# Nanobody design against a PqqD family protein

The nanobody covered a patch of strands, helices and acidic loop residues on its target, a PqqD family protein from an Alphaproteobacteria bacterium. The strands offered backbone hydrogen bonds and nonpolar side chains, some of which joined helix residues in a largely hydrophobic surface.

Target sequence: MALLRRNPDMTVTTLEDGTFVVDPSTQAIFYLDTLAGGVWTALAEPMSAADLEALLLDAFPDRPRDTIIADLTALLRSMTERGLLLTSSD

Starting nanobody: QVQLVESGGGSVQAGGSLRLSCAASGSTSFIKFMGWYRQAPGKQRELVAAISKGGRTNYADFVKGRFTISRDNAKNTVYLQMNSLKPEDTAVYYCKAISYEGRPFAEVQIYWGQGTQVTVSS

The two are predicted to dock like this:
Amino acid sequence: MALLRRNPDMTVTTLEDGTFVVDPSTQAIFYLDTLAGGVWTALAEPMSAADLEALLLDAFPDRPRDTIIADLTALLRSMTERGLLLTSSD
Amino acid sequence: QVQLVESGGGSVQAGGSLRLSCAASGSTSFIKFMGWYRQAPGKQRELVAAISKGGRTNYADFVKGRFTISRDNAKNTVYLQMNSLKPEDTAVYYCKAISYEGRPFAEVQIYWGQGTQVTVSS
């Protein structure tokens, strides 16, 4: 299973209401809320999608499990498609 | 998409006042910030004043005390009251809006108006 990691070329600023990530090659700016910002923070070291899932399920035991899984899956797909995250199998 | 329409520019003598308006239309529900920038001939575009959806304001040092930014949330309109105008305030004034959805991951959209000329004669 592939490891996910931050794209090291991205410029990041964290503000009290969220994290902003800039792609310097396109000048695109992305907003990450507290959840997505937490995923970004966890990926200071490479992690698999399964490891991230386990982390979130442990962190939010009162939330519906299926909701956490669906939200994380969609989030990781979107961040990877926009180049914020890289996979080791690339 | 968001469209921004500025109005209220014109010519005044030094010491005079102008009030700029910027009306936002289109997909305005995710606008988080609006503000005013200006660009004088031969200079880079610079922040004048900005206001958040919650009403928090930020002013450039050079306009402190002379200009006031305000907003009407119901009309999606921001205003710049410009008092004690000086010839150095002569510039094209641009409205800017910053929009992003509150979901976990969203691309930030930046919108600019076409600009309105402010000319201050000595």

Numbering runs sequentially along each chain rather than by an antibody scheme. At the start, the binder made contact through its CDR3 loop, using Tyr100 and the stretch from Pro104 to Val108. All structures and binding effects described here were computed, not measured.

## Step 1

Pro104→Arg/Glu107→Tyr/Val108→Met was predicted to bind far worse than the starting design. Pro104 had made a backbone hydrogen bond with target Asp33, Glu107 a salt bridge with target Arg82, and Val108 had rested against the target's strands. The variant had no reliable pose, so its contacts were unknown and no single change could be blamed.

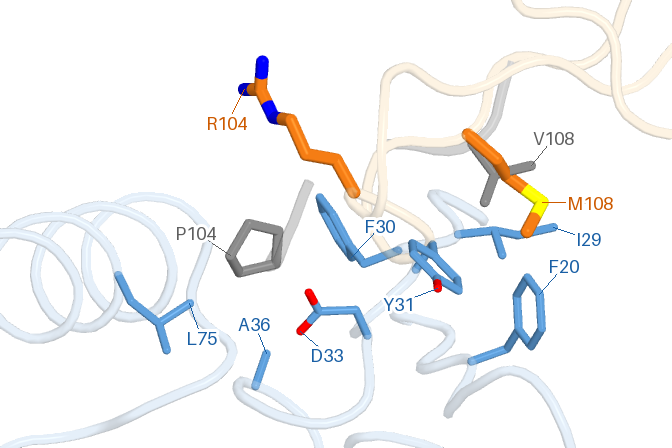
Val108→Met and Pro104→Arg overlaid on the earlier pose, with old side chains gray, new ones orange, and target residues including Phe20 and Asp33 blue. Only one of the repeated predictions is pictured each time, with dashes for its possible hydrogen bonds; only those that persist from model to model count as bonds in the text.

## Step 2

Arg103→Gln/Phe105→Tyr was predicted to be very damaging. Arg103 had only grazed the target, whereas Phe105 had nestled among target Phe30, Leu32, Leu75, Met79 and Leu84. A tyrosine hydroxyl may be costly to bury there, although no dependable complex emerged to show this.

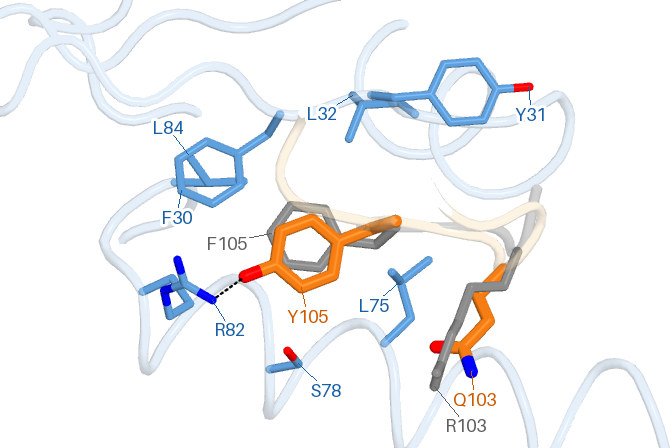
Phe105→Tyr and Arg103→Gln with target Phe30, Tyr31 and Leu75.

## Step 3

With Pro104→Lys/Glu107→Thr, predicted binding was much worse, and the binder's placement became uncertain. Proline's rigid ring may have shaped the backbone for its bond to target Asp33, while short, neutral threonine could not replace the salt bridge to target Arg82.

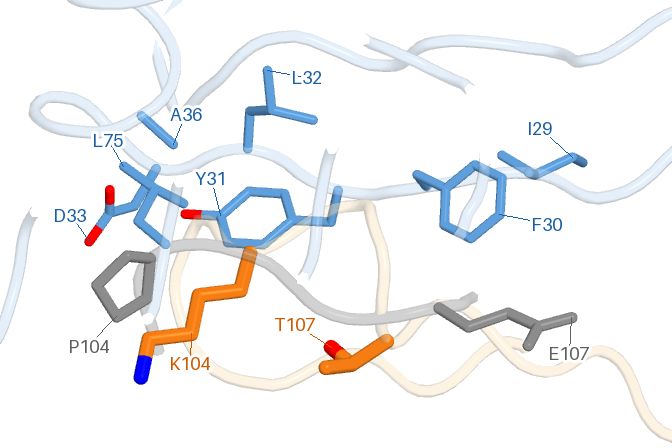
Pro104→Lys and Glu107→Thr on the earlier pose, with target Phe30 and Asp33.

## Step 4

Ala106→Trp/Glu107→Gln was predicted to be highly damaging and gave no trustworthy pose. Ala106 had bonded backbone to backbone with target Tyr31, a close approach that tryptophan might obstruct. Glutamine preserved glutamate's size but lacked the charge that complemented target Arg82.

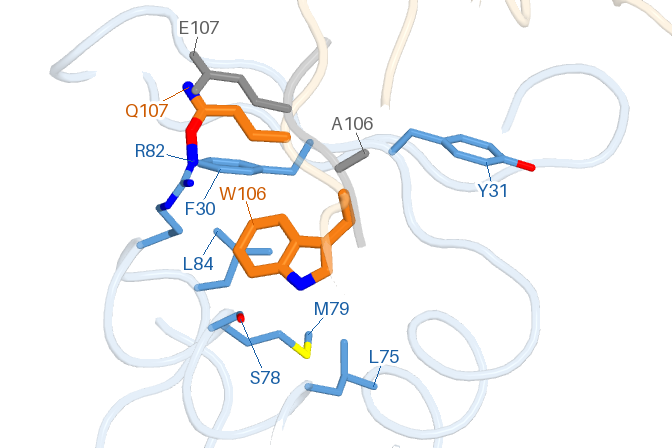
Glu107→Gln and Ala106→Trp with target Phe30, Tyr31 and Arg82.

## Step 5

The Arg103→Leu/Phe105→Glu/Ala106→Arg variant was predicted to bind far worse. Its contacts could not be established, but it put a charge where Phe105 had met hydrophobic side chains, and added bulk beside the backbone bond to target Tyr31. Either could have been disruptive.

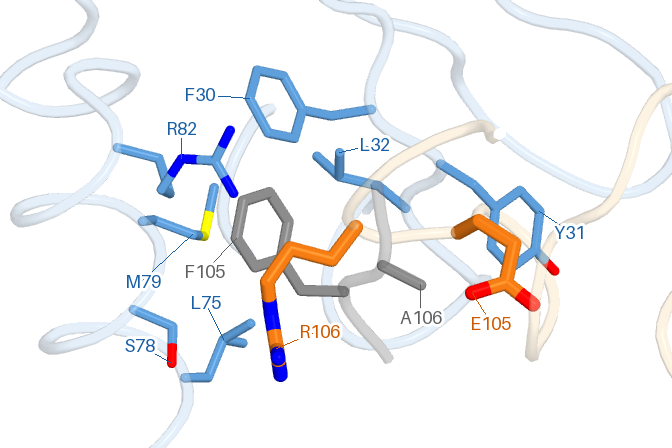
Phe105→Glu and Ala106→Arg on the earlier pose, with target Tyr31, Leu32 and Met79.

## Step 6

Arg103→Ser/Glu107→Leu/Val108→Thr was predicted to be severely damaging, leaving the binding geometry unresolved. Val108 had lain against target Phe20, Ile29, Phe30 and Tyr31, surroundings that probably suit a methyl better than threonine's hydroxyl. Leucine also removed the charge facing target Arg82.

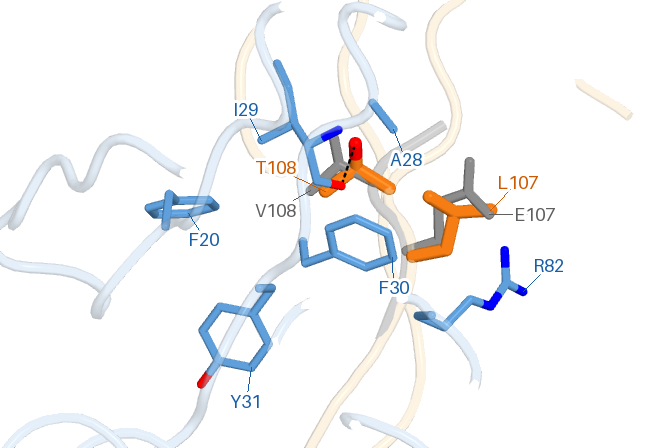
Val108→Thr and Glu107→Leu with target Phe20, Ile29 and Arg82.

## Step 7

For Arg103→His/Glu107→Gly, the prediction was much worse binding, without a credible pose. Glycine gave up the side chain that had touched target Phe30 and paired with target Arg82, and it may also have loosened the loop.

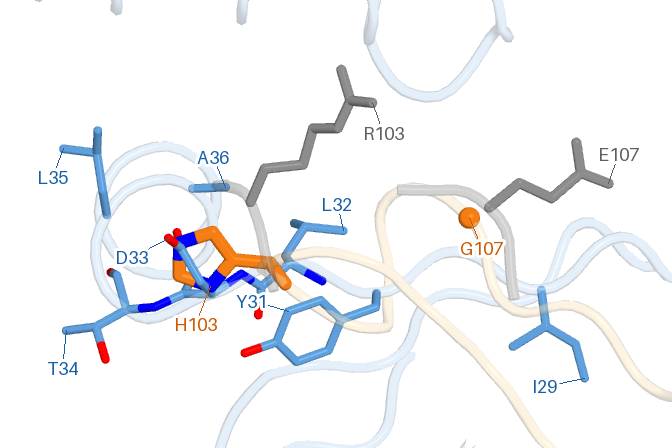
Glu107→Gly and Arg103→His on the earlier pose, with target Ile29, Tyr31 and Asp33.

## Step 8

Gly102→Arg/Arg103→Asn/Phe105→His was predicted to be very damaging, so the starting design remained the running best. Gly102 and Arg103 had merely brushed target Tyr31 and Asp33. Polar histidine in the hydrophobic site was therefore a plausible cause, though the variant could not be placed reliably.

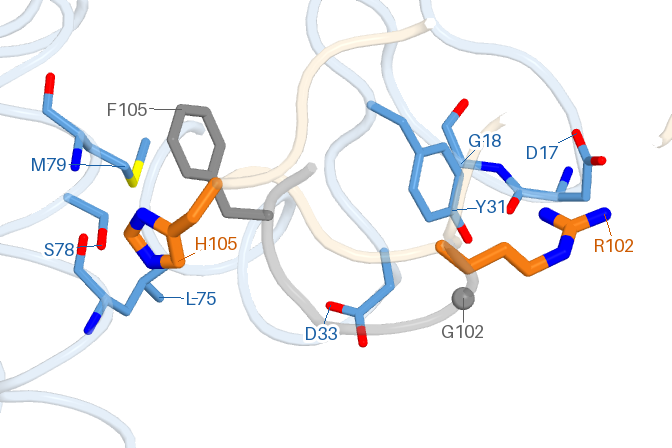
Phe105→His and Gly102→Arg on the earlier pose, with target Tyr31, Leu75 and Met79.

## Step 9

The binder changes Phe30→Ser/Thr57→Leu/Phe105→Leu were predicted to be advantageous and became part of the running best. Leu105 retained contact with target Phe30, Leu32, Ser78, Met79 and Leu84, suggesting that this site needed no aromatic ring. Binder Pro104 shifted its packing from target Asp33 to Leu75, and binder Arg103 gained a salt bridge with that aspartate. Binder positions 30 (CDR1) and 57 (CDR2) made no lasting contact before or after, but could have contributed indirectly.

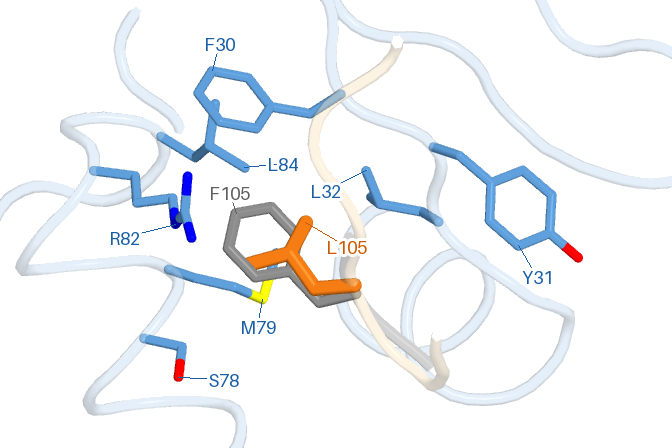
Phe105→Leu with target Phe30, Leu32, Met79 and Leu84.

## Step 10

Phe33→Trp/Arg103→Tyr/Val108→Thr was predicted to bind far worse than the new running best, with no dependable pose. Binder Phe33, in CDR1, had scarcely reached target Asp17. Losing the new salt bridge from Arg103, or making position 108 more polar, seemed a likelier explanation.

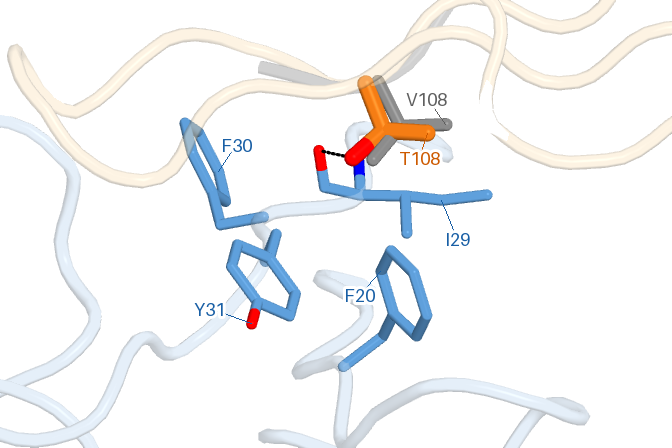
Val108→Thr with target Phe20, Ile29, Phe30 and Tyr31.

## Step 11

Phe33→Pro/Leu105→Glu was predicted to be highly damaging. As in step 5, glutamate replaced a residue surrounded by hydrophobic side chains, and no clear binding mode remained. Burying its charge would probably be costly, and proline may also have distorted CDR1.

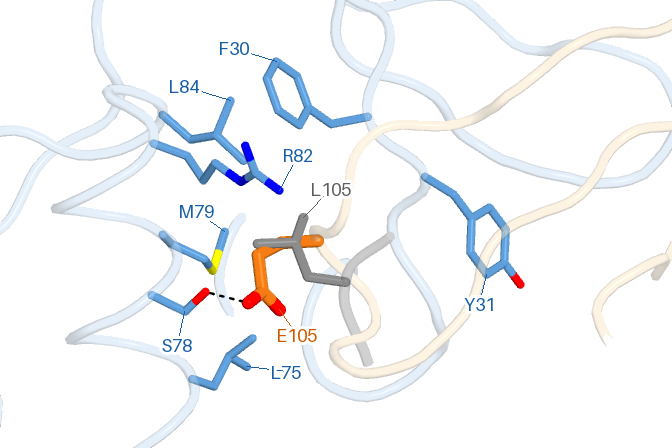
Leu105→Glu with target Phe30, Met79 and Leu84.

## Step 12

After Glu107→Tyr/Ile110→Ser, the nanobody was predicted to bind much worse, and its position was uncertain. Ile110 had only skimmed target Ile29, which pointed to the lost salt bridge with target Arg82, although Glu107 was never changed alone.

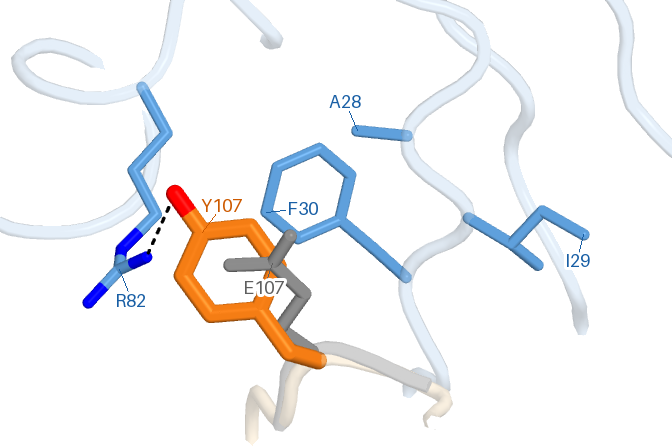
Glu107→Tyr with target Phe30 and Arg82.

## Step 13

Ala106→Met/Val108→Leu was predicted to be severely damaging and yielded no reliable complex. The old residues had formed backbone hydrogen bonds with target Tyr31 and Ile29, respectively. Both replacements were nonpolar but larger, suggesting that this strand-like pairing depended on size and shape.

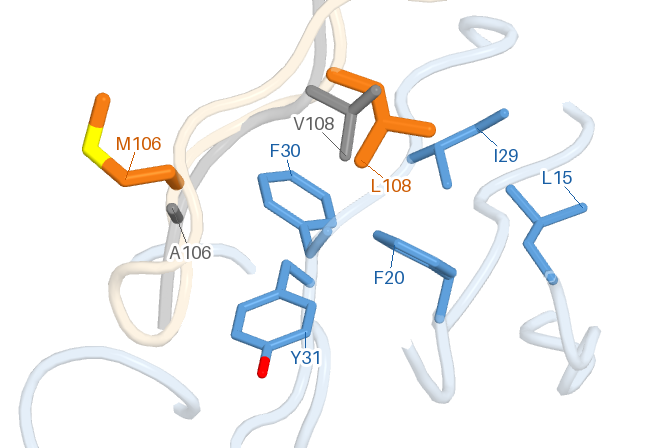
Val108→Leu and Ala106→Met with target Phe20, Ile29 and Tyr31.

## Step 14

Lys32→Gln/Gly102→Leu was predicted to bind better and was carried forward. Leu102 rested against target Tyr31, which glycine had hardly touched, while binder position 32 had no persistent contact in either form. Binder Arg103 lost its salt bridge with target Asp33, and Pro104 moved its packing from target Leu75 back to Asp33. Covering the tyrosine ring may have outweighed that loss, though the two changes were not separated.

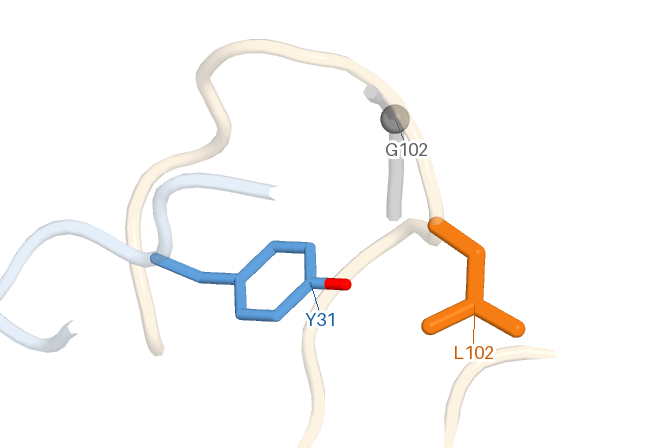
Gly102→Leu beside target Tyr31, with the old binder overlaid on the new pose.

## Step 15

Phe33→Glu/Gln109→Asp was predicted to be advantageous and gave the next running best. Binder Phe33 had lightly touched target Asp17, whereas Glu33 made no stable contact, nor did either residue at CDR3 position 109. The binder became more negative, but the contacts did not explain the gain.

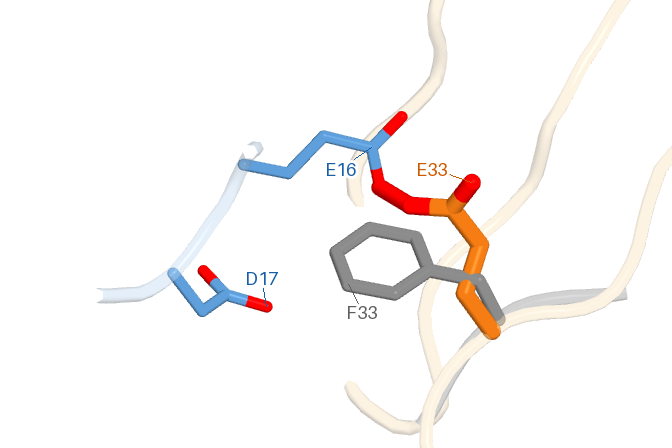
Phe33→Glu with target Glu16 and Asp17.

## Step 16

Tyr100→Phe/Ala106→Lys was predicted to bind far worse and was not kept. Tyr100 had leaned on target Phe20 and Tyr31, and phenylalanine preserved its ring. Lysine may have disturbed the backbone pairing at position 106, but without a trustworthy pose, a role for the missing hydroxyl could not be excluded.

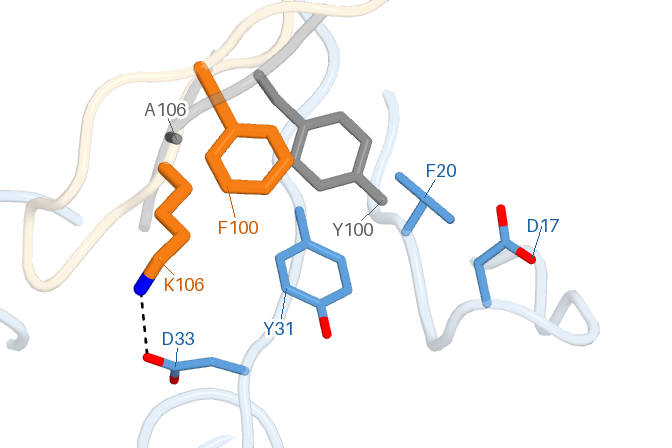
Ala106→Lys and Tyr100→Phe with target Phe20, Tyr31 and Asp33.

## The resulting design

The overall best came from step 15 and was predicted to bind far better than the start. It carried Phe30→Ser/Lys32→Gln/Phe33→Glu/Thr57→Leu/Gly102→Leu/Phe105→Leu/Gln109→Asp.

Final nanobody: QVQLVESGGGSVQAGGSLRLSCAASGSTSSIQEMGWYRQAPGKQRELVAAISKGGRLNYADFVKGRFTISRDNAKNTVYLQMNSLKPEDTAVYYCKAISYELRPLAEVDIYWGQGTQVTVSS

Its interface was modelled with confidence and included salt bridges from the unchanged CDR2 residue Arg56 to target Glu16 and Asp17.

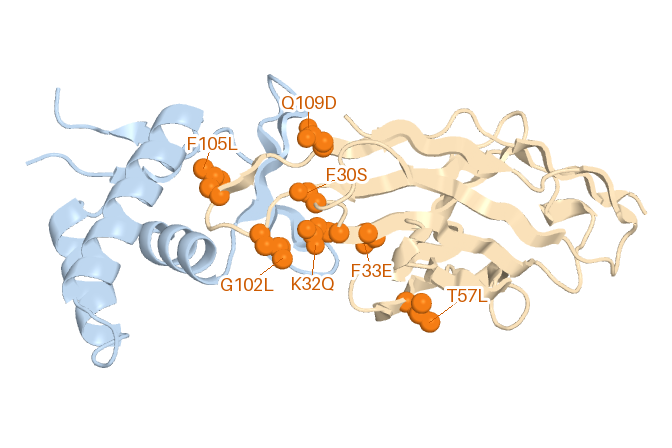
The final complex, with the target pale blue, the binder pale orange and side chains that differ from the start as orange spheres.

## What this target wants

The predictions favored a CDR3 whose backbone bonded to target Asp33, Tyr31 and Ile29 through rigid Pro104, small Ala106 and compact, nonpolar Val108. Between these, they favored a hydrophobic residue at 105, leucine in the best design, against target Phe30, Leu32 and Met79, and glutamate at 107 opposite target Arg82. Binder Tyr100 and Leu102 added packing around target Tyr31, while binder Arg56 supplied positive charge to an acidic loop.

The predictions disfavored polar or charged residues at binder position 105, larger ones at 106, larger or more polar ones at 108, and replacement of Pro104 or Glu107. Because every step combined changes, these preferences were inferred from patterns across variants.